# Matching Charge and Grease on a MarR-Type Domain

The target is a winged-helix (HTH marR-type) domain-containing protein from an unclassified Bacillus, a relative of bacterial transcription regulators.

Target sequence: MKNDVRLFDRVMDSLVAAKNSYDALPPLKQRMKPIYHRVLYMIHRLQEEQGAARVSDLSSGLDILLPNMTKLLKEMEGQQLVEKYRPPIDKRVVQIRMTSQGEQYFNDRVLPYRNQVLKELDNLETADVETMIRTIHQIQDILHRVYADRKD

The binder is an 86-residue minibinder, and the starting design was this one: DDDFDDLDFTDAIDELLEMMELFEQIDDPTERQEAEFIEYVEEQIEELAHKLLEDDDEDNEESLKKFLRLVLEFEEFLERLAARNQ

Predicted starting complex, target first:
């Protein structure tokens, strides 16, 4: 690696390619967006782990700023995928639940797409995947340390 | 489409008030999350203030009262955030 004068460019190009895949895949029809799949799956996880999916938990878990999260949920509500719920005990809390249509879409589309990806990931060596995950976090730490404290 | 321009003045204020409540429900927010959210609310308050000043409609007393409530709640919100970090 010390002899690769293009290493910085190769690292950044790889991260951009990964981000583009994350943002654009799976390719979906009409008004469905890849981020809807991630939101529905996070709601599913939070329901199983905590019994509730609060808007604040979605914002933190998906690393989406709260204003963007509320706008996104409003879009999904308009597509009848989710609904807001305010528990009678504490109406300050806003939970998100899948509607019947949202649950059907989740079971028909979200879970099968994730399962297809998981099946294909089994073709990769576990050690390679774990090294990739660890190295990406190390790169994030490096970039944050070098750039985030600067005012350019 | 112009989502913010389509919201009436009052609805925009109600959404900001709700978002401040939701932000306080985040367990252990990072400094970045706090700073970015505070900046967002400040920008929205400034935009609402400009809309209030540009409106020559004499019957905007309810809008002014609601805007002042937003500003006061934002100040209290900032005080609560500062107290949490003591």
């Amino acid at each position: 690696m010390k002899n690769d004068v293009r290493l910085f460019d190769r690292v950044m190009d790889s991260l951009v390619a990964a981000k583009n895949s994350y943002d654009a895949l799976p390719p979906l029809k009409q008004r469905m967006k890849p981020i809807y799949h991630r939101v529905l799956y996070m709601i599913h996880r939070l329901q199983e782990e905590q019994g509730a999916a609060r808007v604040s938990d979605l914002s933190s878990g998906l690393d989406i700023l709260l204003p963007n999260m509320t706008k996104l949920l409003k879009e999904m509500e308009g597509q009848q995928l989710v609904e807001k719920y305010r528990p009678p005990i504490d109406k300050r809390v806003v939970q998100i639940r899948m509607t019947s249509q949202g649950e059907q879409y989740f079971n028909d589309r979200v879970l099968p797409y994730r399962n297809q990806v998981l099946k294909e990931l089994d073709n990769l060596e576990t050690a390679d995947v774990e090294t990739m995950i660890r190295t990406i976090h190390q790169i994030q730490d490096i970039l944050h340390r070098v750039y985030a404290d600067r005012k350019d | 489409d112009d989502d913010f321009d389509d919201l009436d003045f009052t609805d925009a204020i109600d959404e900001l008030l709700e978002m401040m409540e939701l932000f306080e429900q985040i367990d252990d927010p990072t400094e970045r999350q706090e700073a970015e959210f505070i900046e967002y609310v400040e920008e929205q308050i400034e935009e609402l203030a400009h809309k209030l000043l540009e409106d020559d409609d004499e019957d905007n007393e309810e809008s002014l009262k609601k805007f002042l409530r937003l500003v006061l709640e934002f100040e209290e919100f900032l005080e609560r955030l500062a107290a949490r970090n003591q």

The site poses a mixed chemical problem. Target residues V55, L65, L66, P67, V93 and V94 offer a greasy surface, while R54, K74, K84, R86 and R92 surround it with positive charge, and S56, S59 and S60 add small polar groups. A binder must bury oil against oil and still answer the charges.

The starting design met the site mainly with its first helix. There E15 and E18 formed salt bridges with the target's K74 and R86, M19 and L22 lay against greasy residues, and Q25 hydrogen-bonded to the backbone of R92. I26, in the loop that follows, touched S56, and the second helix added E36, F37 and Y40 around L65 and P67.

Each candidate below carried one or more mutations on top of the incumbent, the best design so far. All structures and outcomes here are computer predictions, and only experiments could confirm them.

1. For the binder carrying D to Q at position 14, the predicted association with the target was on par with the incumbent, which stayed in place. Position 14 is in the first helix, but neither the original aspartate nor the new glutamine made a steady contact with the target. Swapping a charged side chain for a neutral one probably mattered little because nothing on the target was there to feel it.

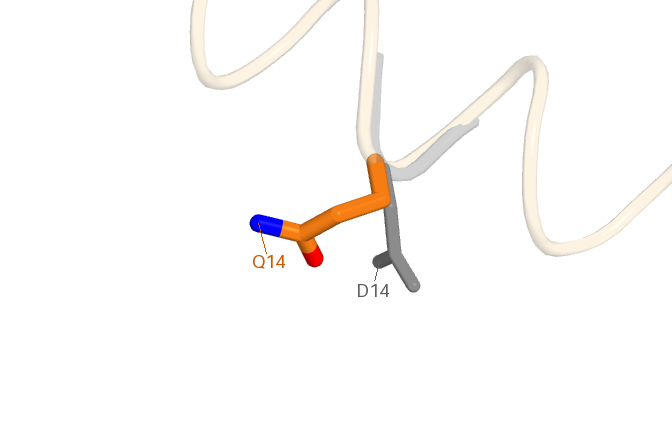
D to Q at position 14, with the old side chain in gray and the new one in orange; target residues would be blue, but none is close enough to be drawn. These views use one predicted model apiece and draw its polar contacts as dashes; the description keeps to bonds found in a majority of the models.

2. Due to E to D at position 15, the modelled interaction was essentially undisturbed, and the incumbent was kept. This first-helix residue held a salt bridge with the target's K74, and the shorter aspartate held it too. E18, unchanged itself, also picked up a salt bridge with K84. Both side chains carry the same negative charge, which is likely why the swap was tolerated.

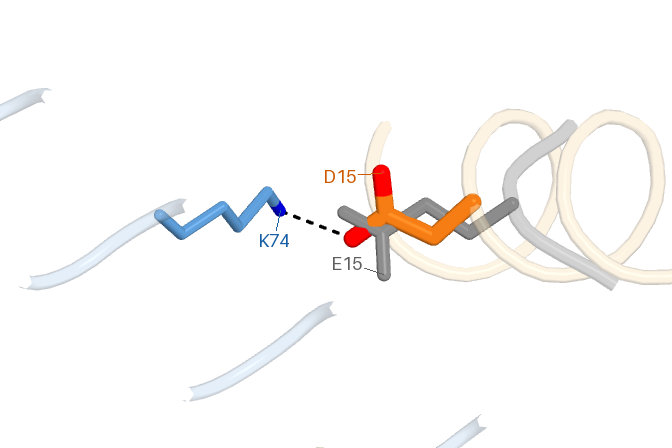
E to D at position 15, beside the target's K74.

3. Here's what L to V at position 22, I to K at position 26 and Y to W at position 40 did to this binder: together they lowered its predicted affinity, so the incumbent remained. L22 had rested on V55, L66 and V94, I26 on S56, and Y40 on P67. The model could not place the new side chains reliably, so their contacts are unknown. Putting a charged lysine beside a greasy patch may have contributed, but the three changes cannot be separated.

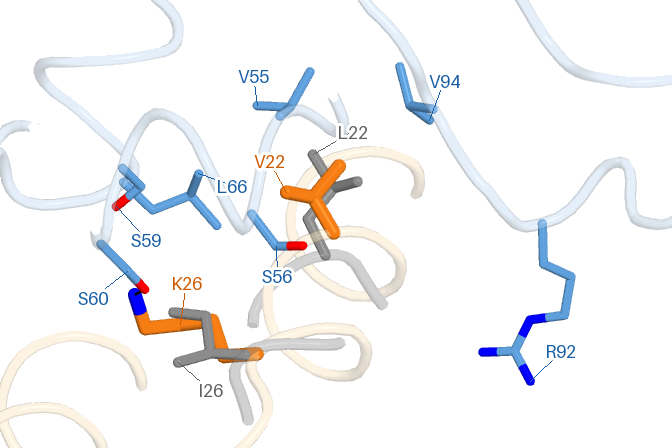
L to V at position 22 and I to K at position 26, near the target's V55, S56, L66 and V94.

4. For this binder, Q to E at position 25 was predicted to hinder binding, and the incumbent stood. Near the end of the first helix, Q25 had used its side chain to hydrogen-bond to the backbone of the target's R92, while also touching V93. The glutamate's placement was uncertain. One plausible reading is that this contact suited a neutral amide better than a charged acid.

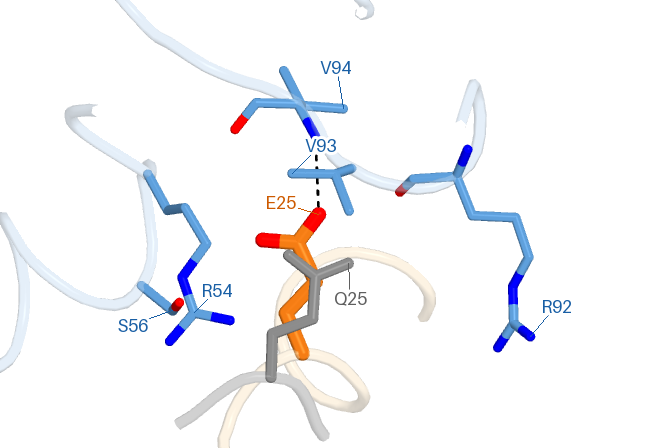
Q to E at position 25, near the target's R54, R92 and V93.

5. Mutations E to D at position 15, I to L at position 26 and Q to Y at position 33; predicted affinity: up. This candidate became the new incumbent. D15 kept the salt bridge with K74. L26 held on to S56 and added L66. In the second helix, Q33 had made only a fleeting contact with S60, whereas Y33 lay against L65 and hydrogen-bonded to the backbone of L66. Elsewhere, E18 gained K84 and V94, M19 gained T70, and E36 lost L65. The extra greasy and aromatic surface probably helped, though no single mutation can claim the gain.

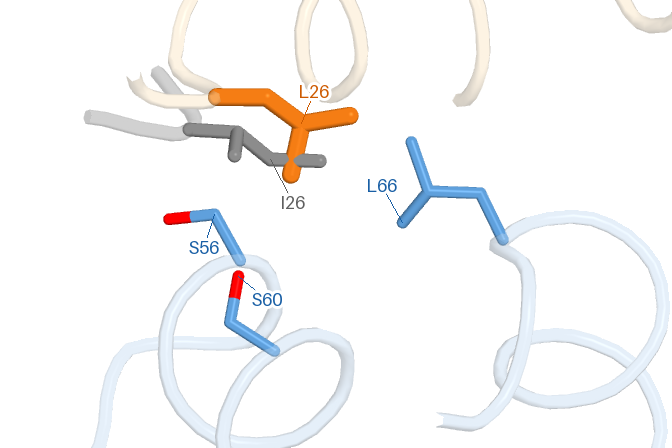
I to L at position 26, beside the target's S56, S60 and L66.

6. E to D at position 18: binding was predicted to deteriorate sharply versus the incumbent, which was retained. E18 had become a busy first-helix residue, with salt bridges to K84 and R86 and a contact with V94. The model gave no trustworthy position for the aspartate. The charge was unchanged, so the shorter side chain may have been the difficulty in this setting.

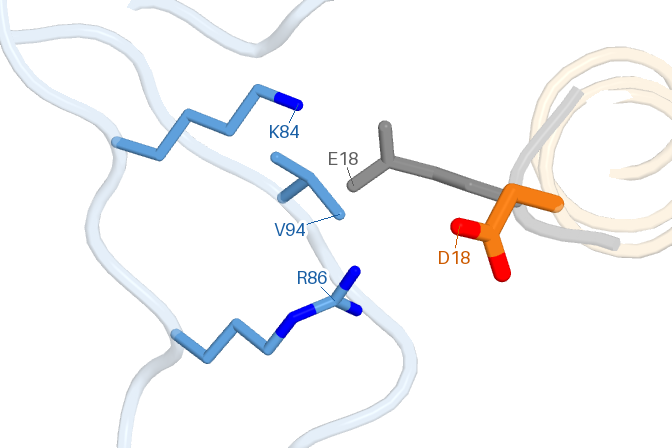
E to D at position 18, near the target's K84, R86 and V94.

7. For the binder carrying E to Q at position 24, Q to D at position 25 and L to Y at position 26, the predicted association was disfavored relative to the incumbent, which held its place. Position 24 touched nothing before or after. At 25, the side-chain hydrogen bond to R92's backbone gave way to one from the binder's own backbone to R54. Y26 kept S56 and L66 and added S59, with a hydrogen bond. D27 gained a salt bridge with R54 but sat close to the target's D57, a like charge, and E18 lost V94. The added contacts did not translate into a better prediction, and the tally does not explain why.

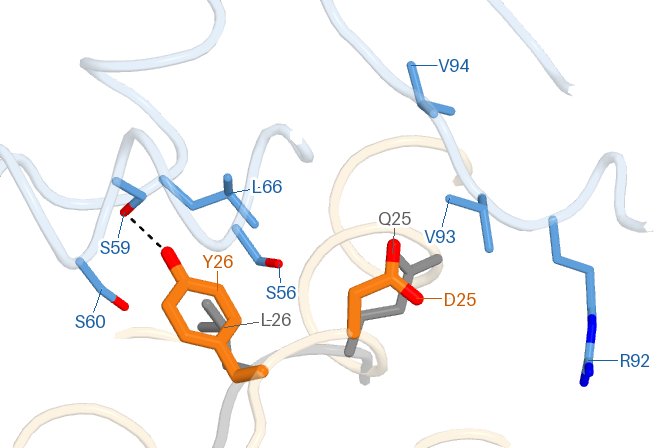
L to Y at position 26 and Q to D at position 25, near the target's S56, S59, L66 and R92.

8. Due to E to K at position 21, E to R at position 24 and Y to R at position 33, the modelled interaction was badly undermined, and the incumbent stayed. E21 had paired with the target's R86, E24 had touched nothing, and Y33 had covered L65 and bonded to L66's backbone. None of the replacements could be placed with confidence. Adding three positive charges to a binder facing a positively charged site likely invited repulsion, although the share of each mutation is unknown.

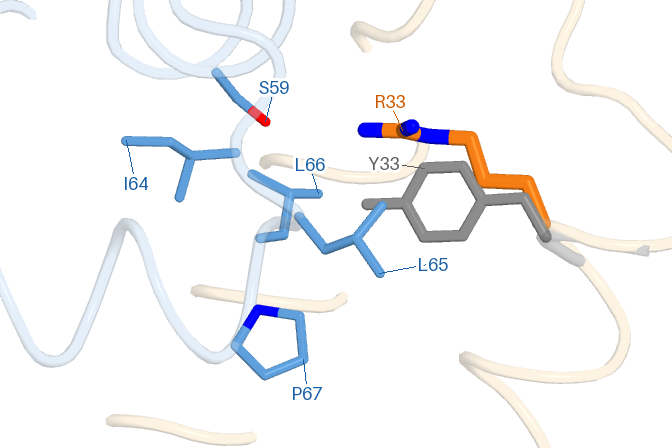
Y to R at position 33, laid onto the earlier design's pose, near the target's L65, L66 and P67.

9. Here's what D to W at position 15 did to this binder: it lowered predicted affinity by a wide margin, leaving the incumbent untouched. D15 had formed the salt bridge with K74. Tryptophan is bulky and uncharged, so it could not replace that charge pairing, which is a likely part of the loss. The model offered no dependable view of where it went.

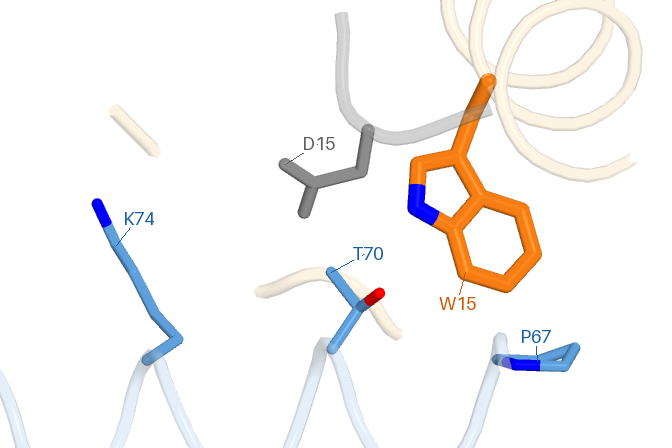
D to W at position 15, near the target's P67, T70 and K74.

10. For this binder, E to P at position 21, F to M at position 23 and L to M at position 26 were together predicted to hinder binding, and the incumbent was kept. P21 lost the salt bridge with R86, M23 only grazed L66 where F23 had lain against it, and M26 preserved both S56 and L66. D27 gained R54, Y33 gained a hydrogen bond to S59, and E36 regained L65, while E18 lost V94. Proline commonly disrupts helices, which may have hurt in the first helix, but the bundle leaves this open.

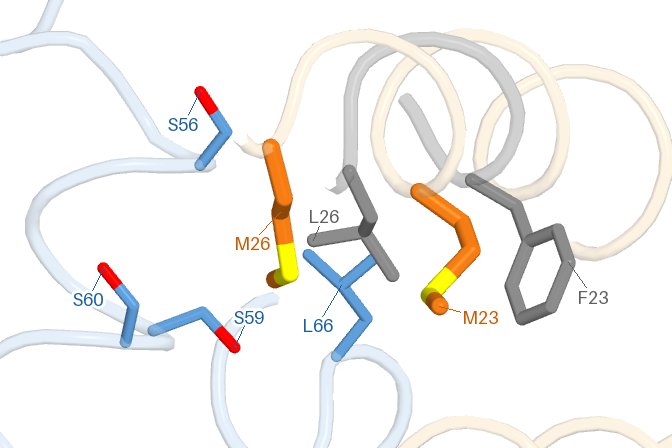
L to M at position 26 and F to M at position 23, near the target's S56, S59 and L66.

11. Mutation R to E at position 32; predicted affinity: flat. The incumbent carried on. In this design, R32 in the second helix sat near the target's K151, two positive charges facing each other. E32 removed that clash of like charges but made no steady contact of its own. The position probably contributed little either way.

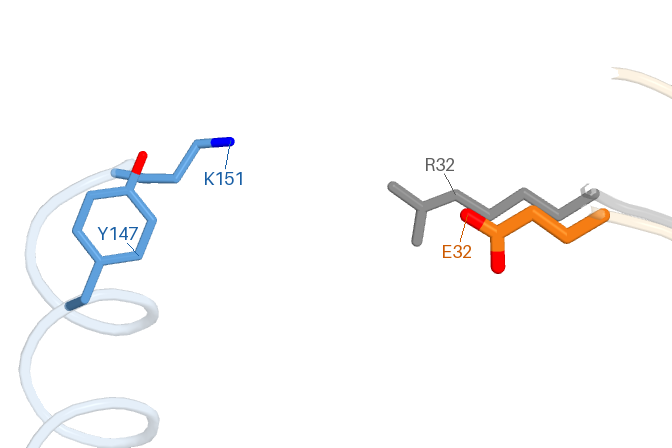
R to E at position 32, near the target's Y147 and K151.

12. D to N at position 11, F to K at position 23 and F to Y at position 37: binding was predicted to deteriorate greatly versus the incumbent, which stayed. D11 had barely reached K74, F23 had covered L66, and F37 had lain on P67. The new side chains had no reliable placement. Replacing a greasy phenylalanine with charged lysine opposite L66 is a reasonable suspect, but it was not tested alone.

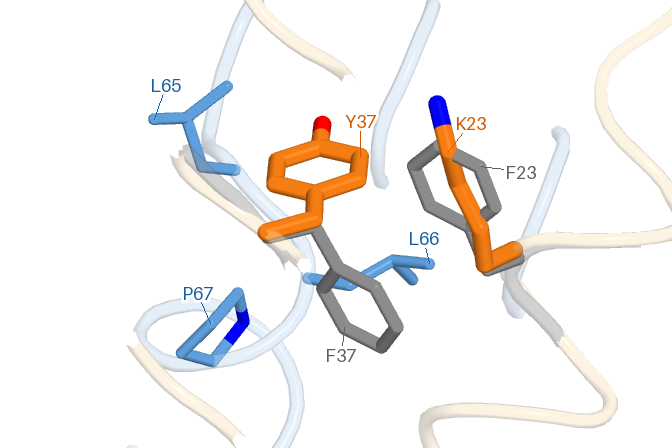
F to Y at position 37 and F to K at position 23, laid onto the earlier design's pose, near the target's L65, L66 and P67.

13. For the binder carrying E to D at position 18, Q to G at position 25 and E to Q at position 39, the predicted association was strongly disfavored relative to the incumbent, which remained. E18's contacts with K84, R86 and V94 and Q25's bond to R92's backbone were all put at risk, while E39 had touched nothing. Glycine has no side chain with which to make Q25's bond. The aspartate at 18 had already fared very poorly alone on this same incumbent, so it may account for much of the drop.

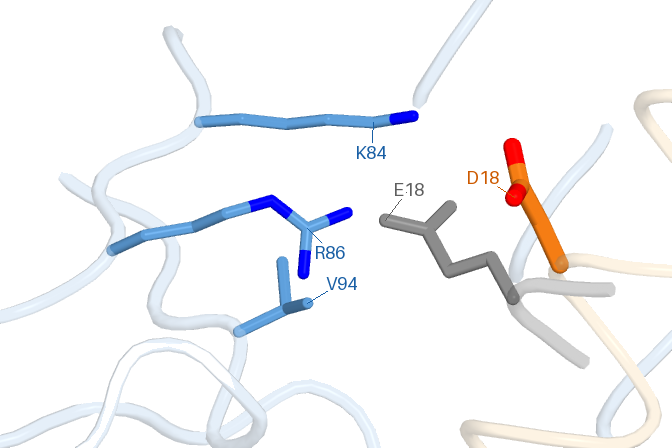
E to D at position 18, near the target's K84, R86 and V94.

14. Due to Q to R at position 25, R to S at position 32 and Y to M at position 33, the modelled interaction was severely undermined, and the incumbent was not displaced. Q25 had bonded to R92's backbone, R32 had faced K151, and Y33 had served L65 and L66. The model was unsure of all three replacements. Methionine cannot form the hydrogen bond that Y33 made, and arginine brought positive charge near R92; either could have contributed.

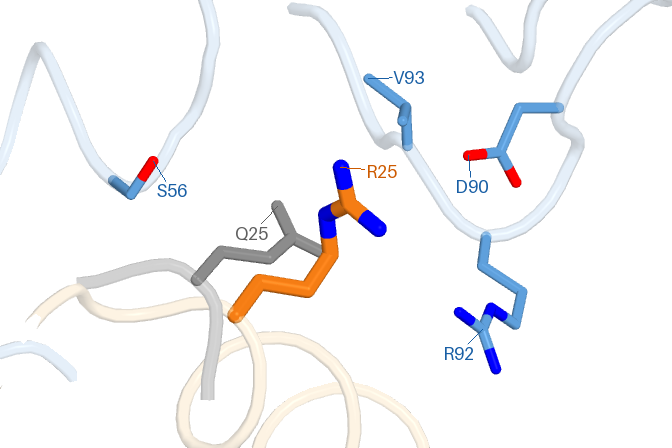
Q to R at position 25, near the target's S56, D90, R92 and V93.

15. Here's what L to A at position 22 did to this binder: it raised predicted affinity, and the candidate became the new incumbent. L22 had touched V55, L66 and V94; A22 kept V55 and L66, traded V94 for S56, and remained greasy. D15 added a salt bridge with K84, while Q25 lost its bond to R92's backbone. The smaller side chain may have allowed a more comfortable fit, though the contacts alone do not settle it.

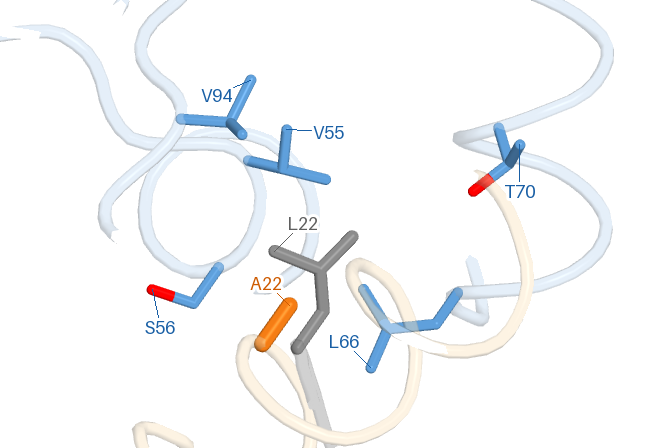
L to A at position 22, near the target's V55, S56, L66 and V94.

16. For this binder, L to N at position 26 was predicted to hinder binding severely, so the incumbent was retained. L26 had lain against S56 and L66 from the loop. Asparagine is polar and would be a poor partner for L66, which likely explains at least part of the loss. Its position was not predicted with confidence.

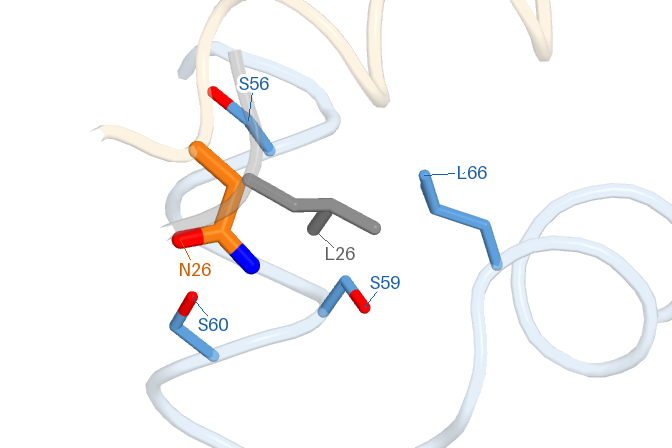
L to N at position 26, near the target's S56, S59, S60 and L66.

17. Mutations E to D at position 18, E to Y at position 21 and E to P at position 58; predicted affinity: up. This candidate became the incumbent. D18 now kept the salt bridges with K84 and R86 and the contact with V94. E21 had rested on R92 in the previous design, and Y21 covered both R92 and V93. P58, in a loop, touched nothing, as before. The aromatic ring may have suited this mix of greasy and positive surface, but the three mutations were not separated.

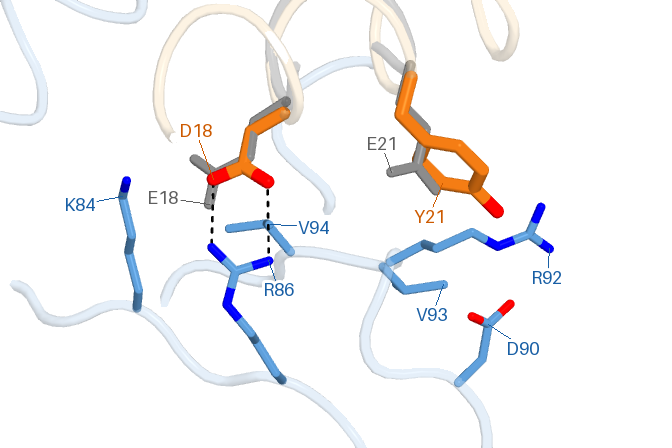
E to D at position 18 and E to Y at position 21, near the target's K84, R86, R92 and V93.

18. Q to E at position 25: binding was predicted to hold steady versus the incumbent, which was kept. Q25 by now only skimmed R54 and S56. E25 formed a salt bridge with R54 and a hydrogen bond to S56, yet the prediction did not move. The same mutation had hurt earlier, when Q25 still bonded to R92's backbone; here there was no such bond to lose, which may explain the difference.

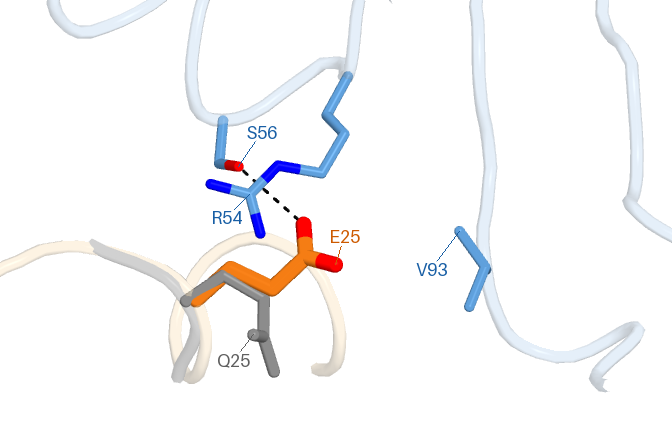
Q to E at position 25, near the target's R54, S56 and V93.

19. For the binder carrying D to S at position 1, D to N at position 6 and E to A at position 76, the predicted association was on par with the incumbent, which stayed. None of these residues touched the target before or after. Removing three negative charges away from the contact surface probably had little to act on.

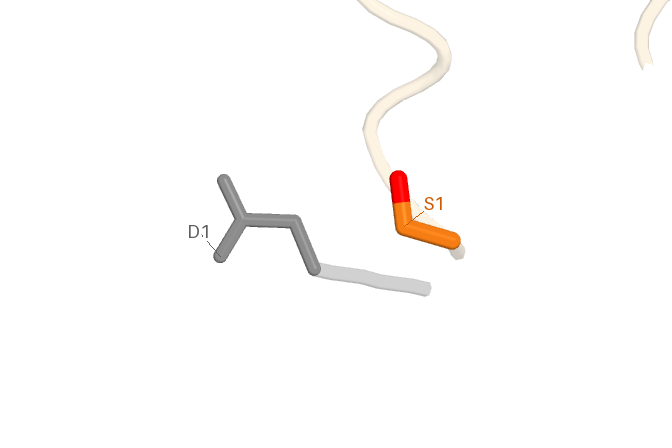
D to S at position 1, with the old binder laid onto the new pose; no target residue is close enough to be drawn.

The best design overall was therefore the candidate from paragraph 17, predicted to be far better than the starting design: DDDFDDLDFTDAIDDLLDMMYAFEQLDDPTERYEAEFIEYVEEQIEELAHKLLEDDDPDNEESLKKFLRLVLEFEEFLERLAARNQ

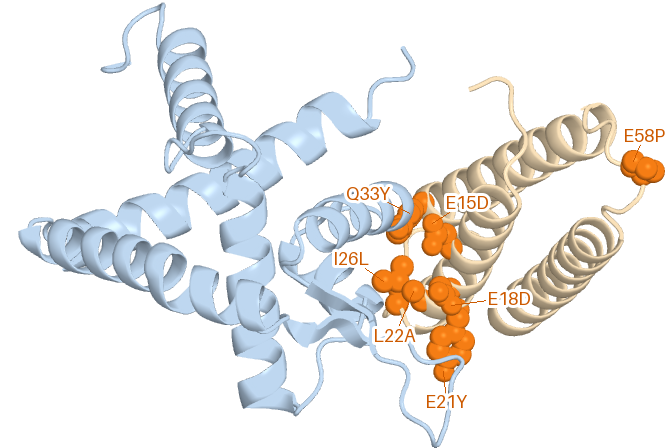
The whole final complex, with the target in pale blue, the binder in pale orange and the side chains that differ from the start as orange spheres.

What does this target want from a binder? The predictions favor an acidic edge on the first helix. Position 15 needs a negative charge to meet K74 and K84; aspartate and glutamate were interchangeable when compared directly, and tryptophan fared very poorly. Position 18 also wants an acid for K84 and R86, but its length depends on the surroundings: aspartate failed alone in an earlier design and succeeded later alongside other changes.

Next to that edge, the predictions favor greasy and aromatic side chains. Alanine at 22 beat leucine in a clean comparison. Leucine at 26 suits S56 and L66, and polar asparagine there was strongly disfavored. Tyrosine at 33 covers L65 and bonds to L66's backbone, and tyrosine at 21 covers R92 and V93; both arrived within winning groups, so their individual value is likely rather than shown. F23, F37 and Y40 supply aromatic surface for L66 and P67, and their replacements appeared only in losing groups.

Position 25 depends on context, so it should be retested whenever its neighbors change. Positions 14 and 32 tolerated single swaps and look like places to adjust other properties. The main things to avoid are positive charge facing this already positive site, and polar or charged side chains set against its greasy center. More contacts are no guarantee either: several candidates gained them without any predicted benefit.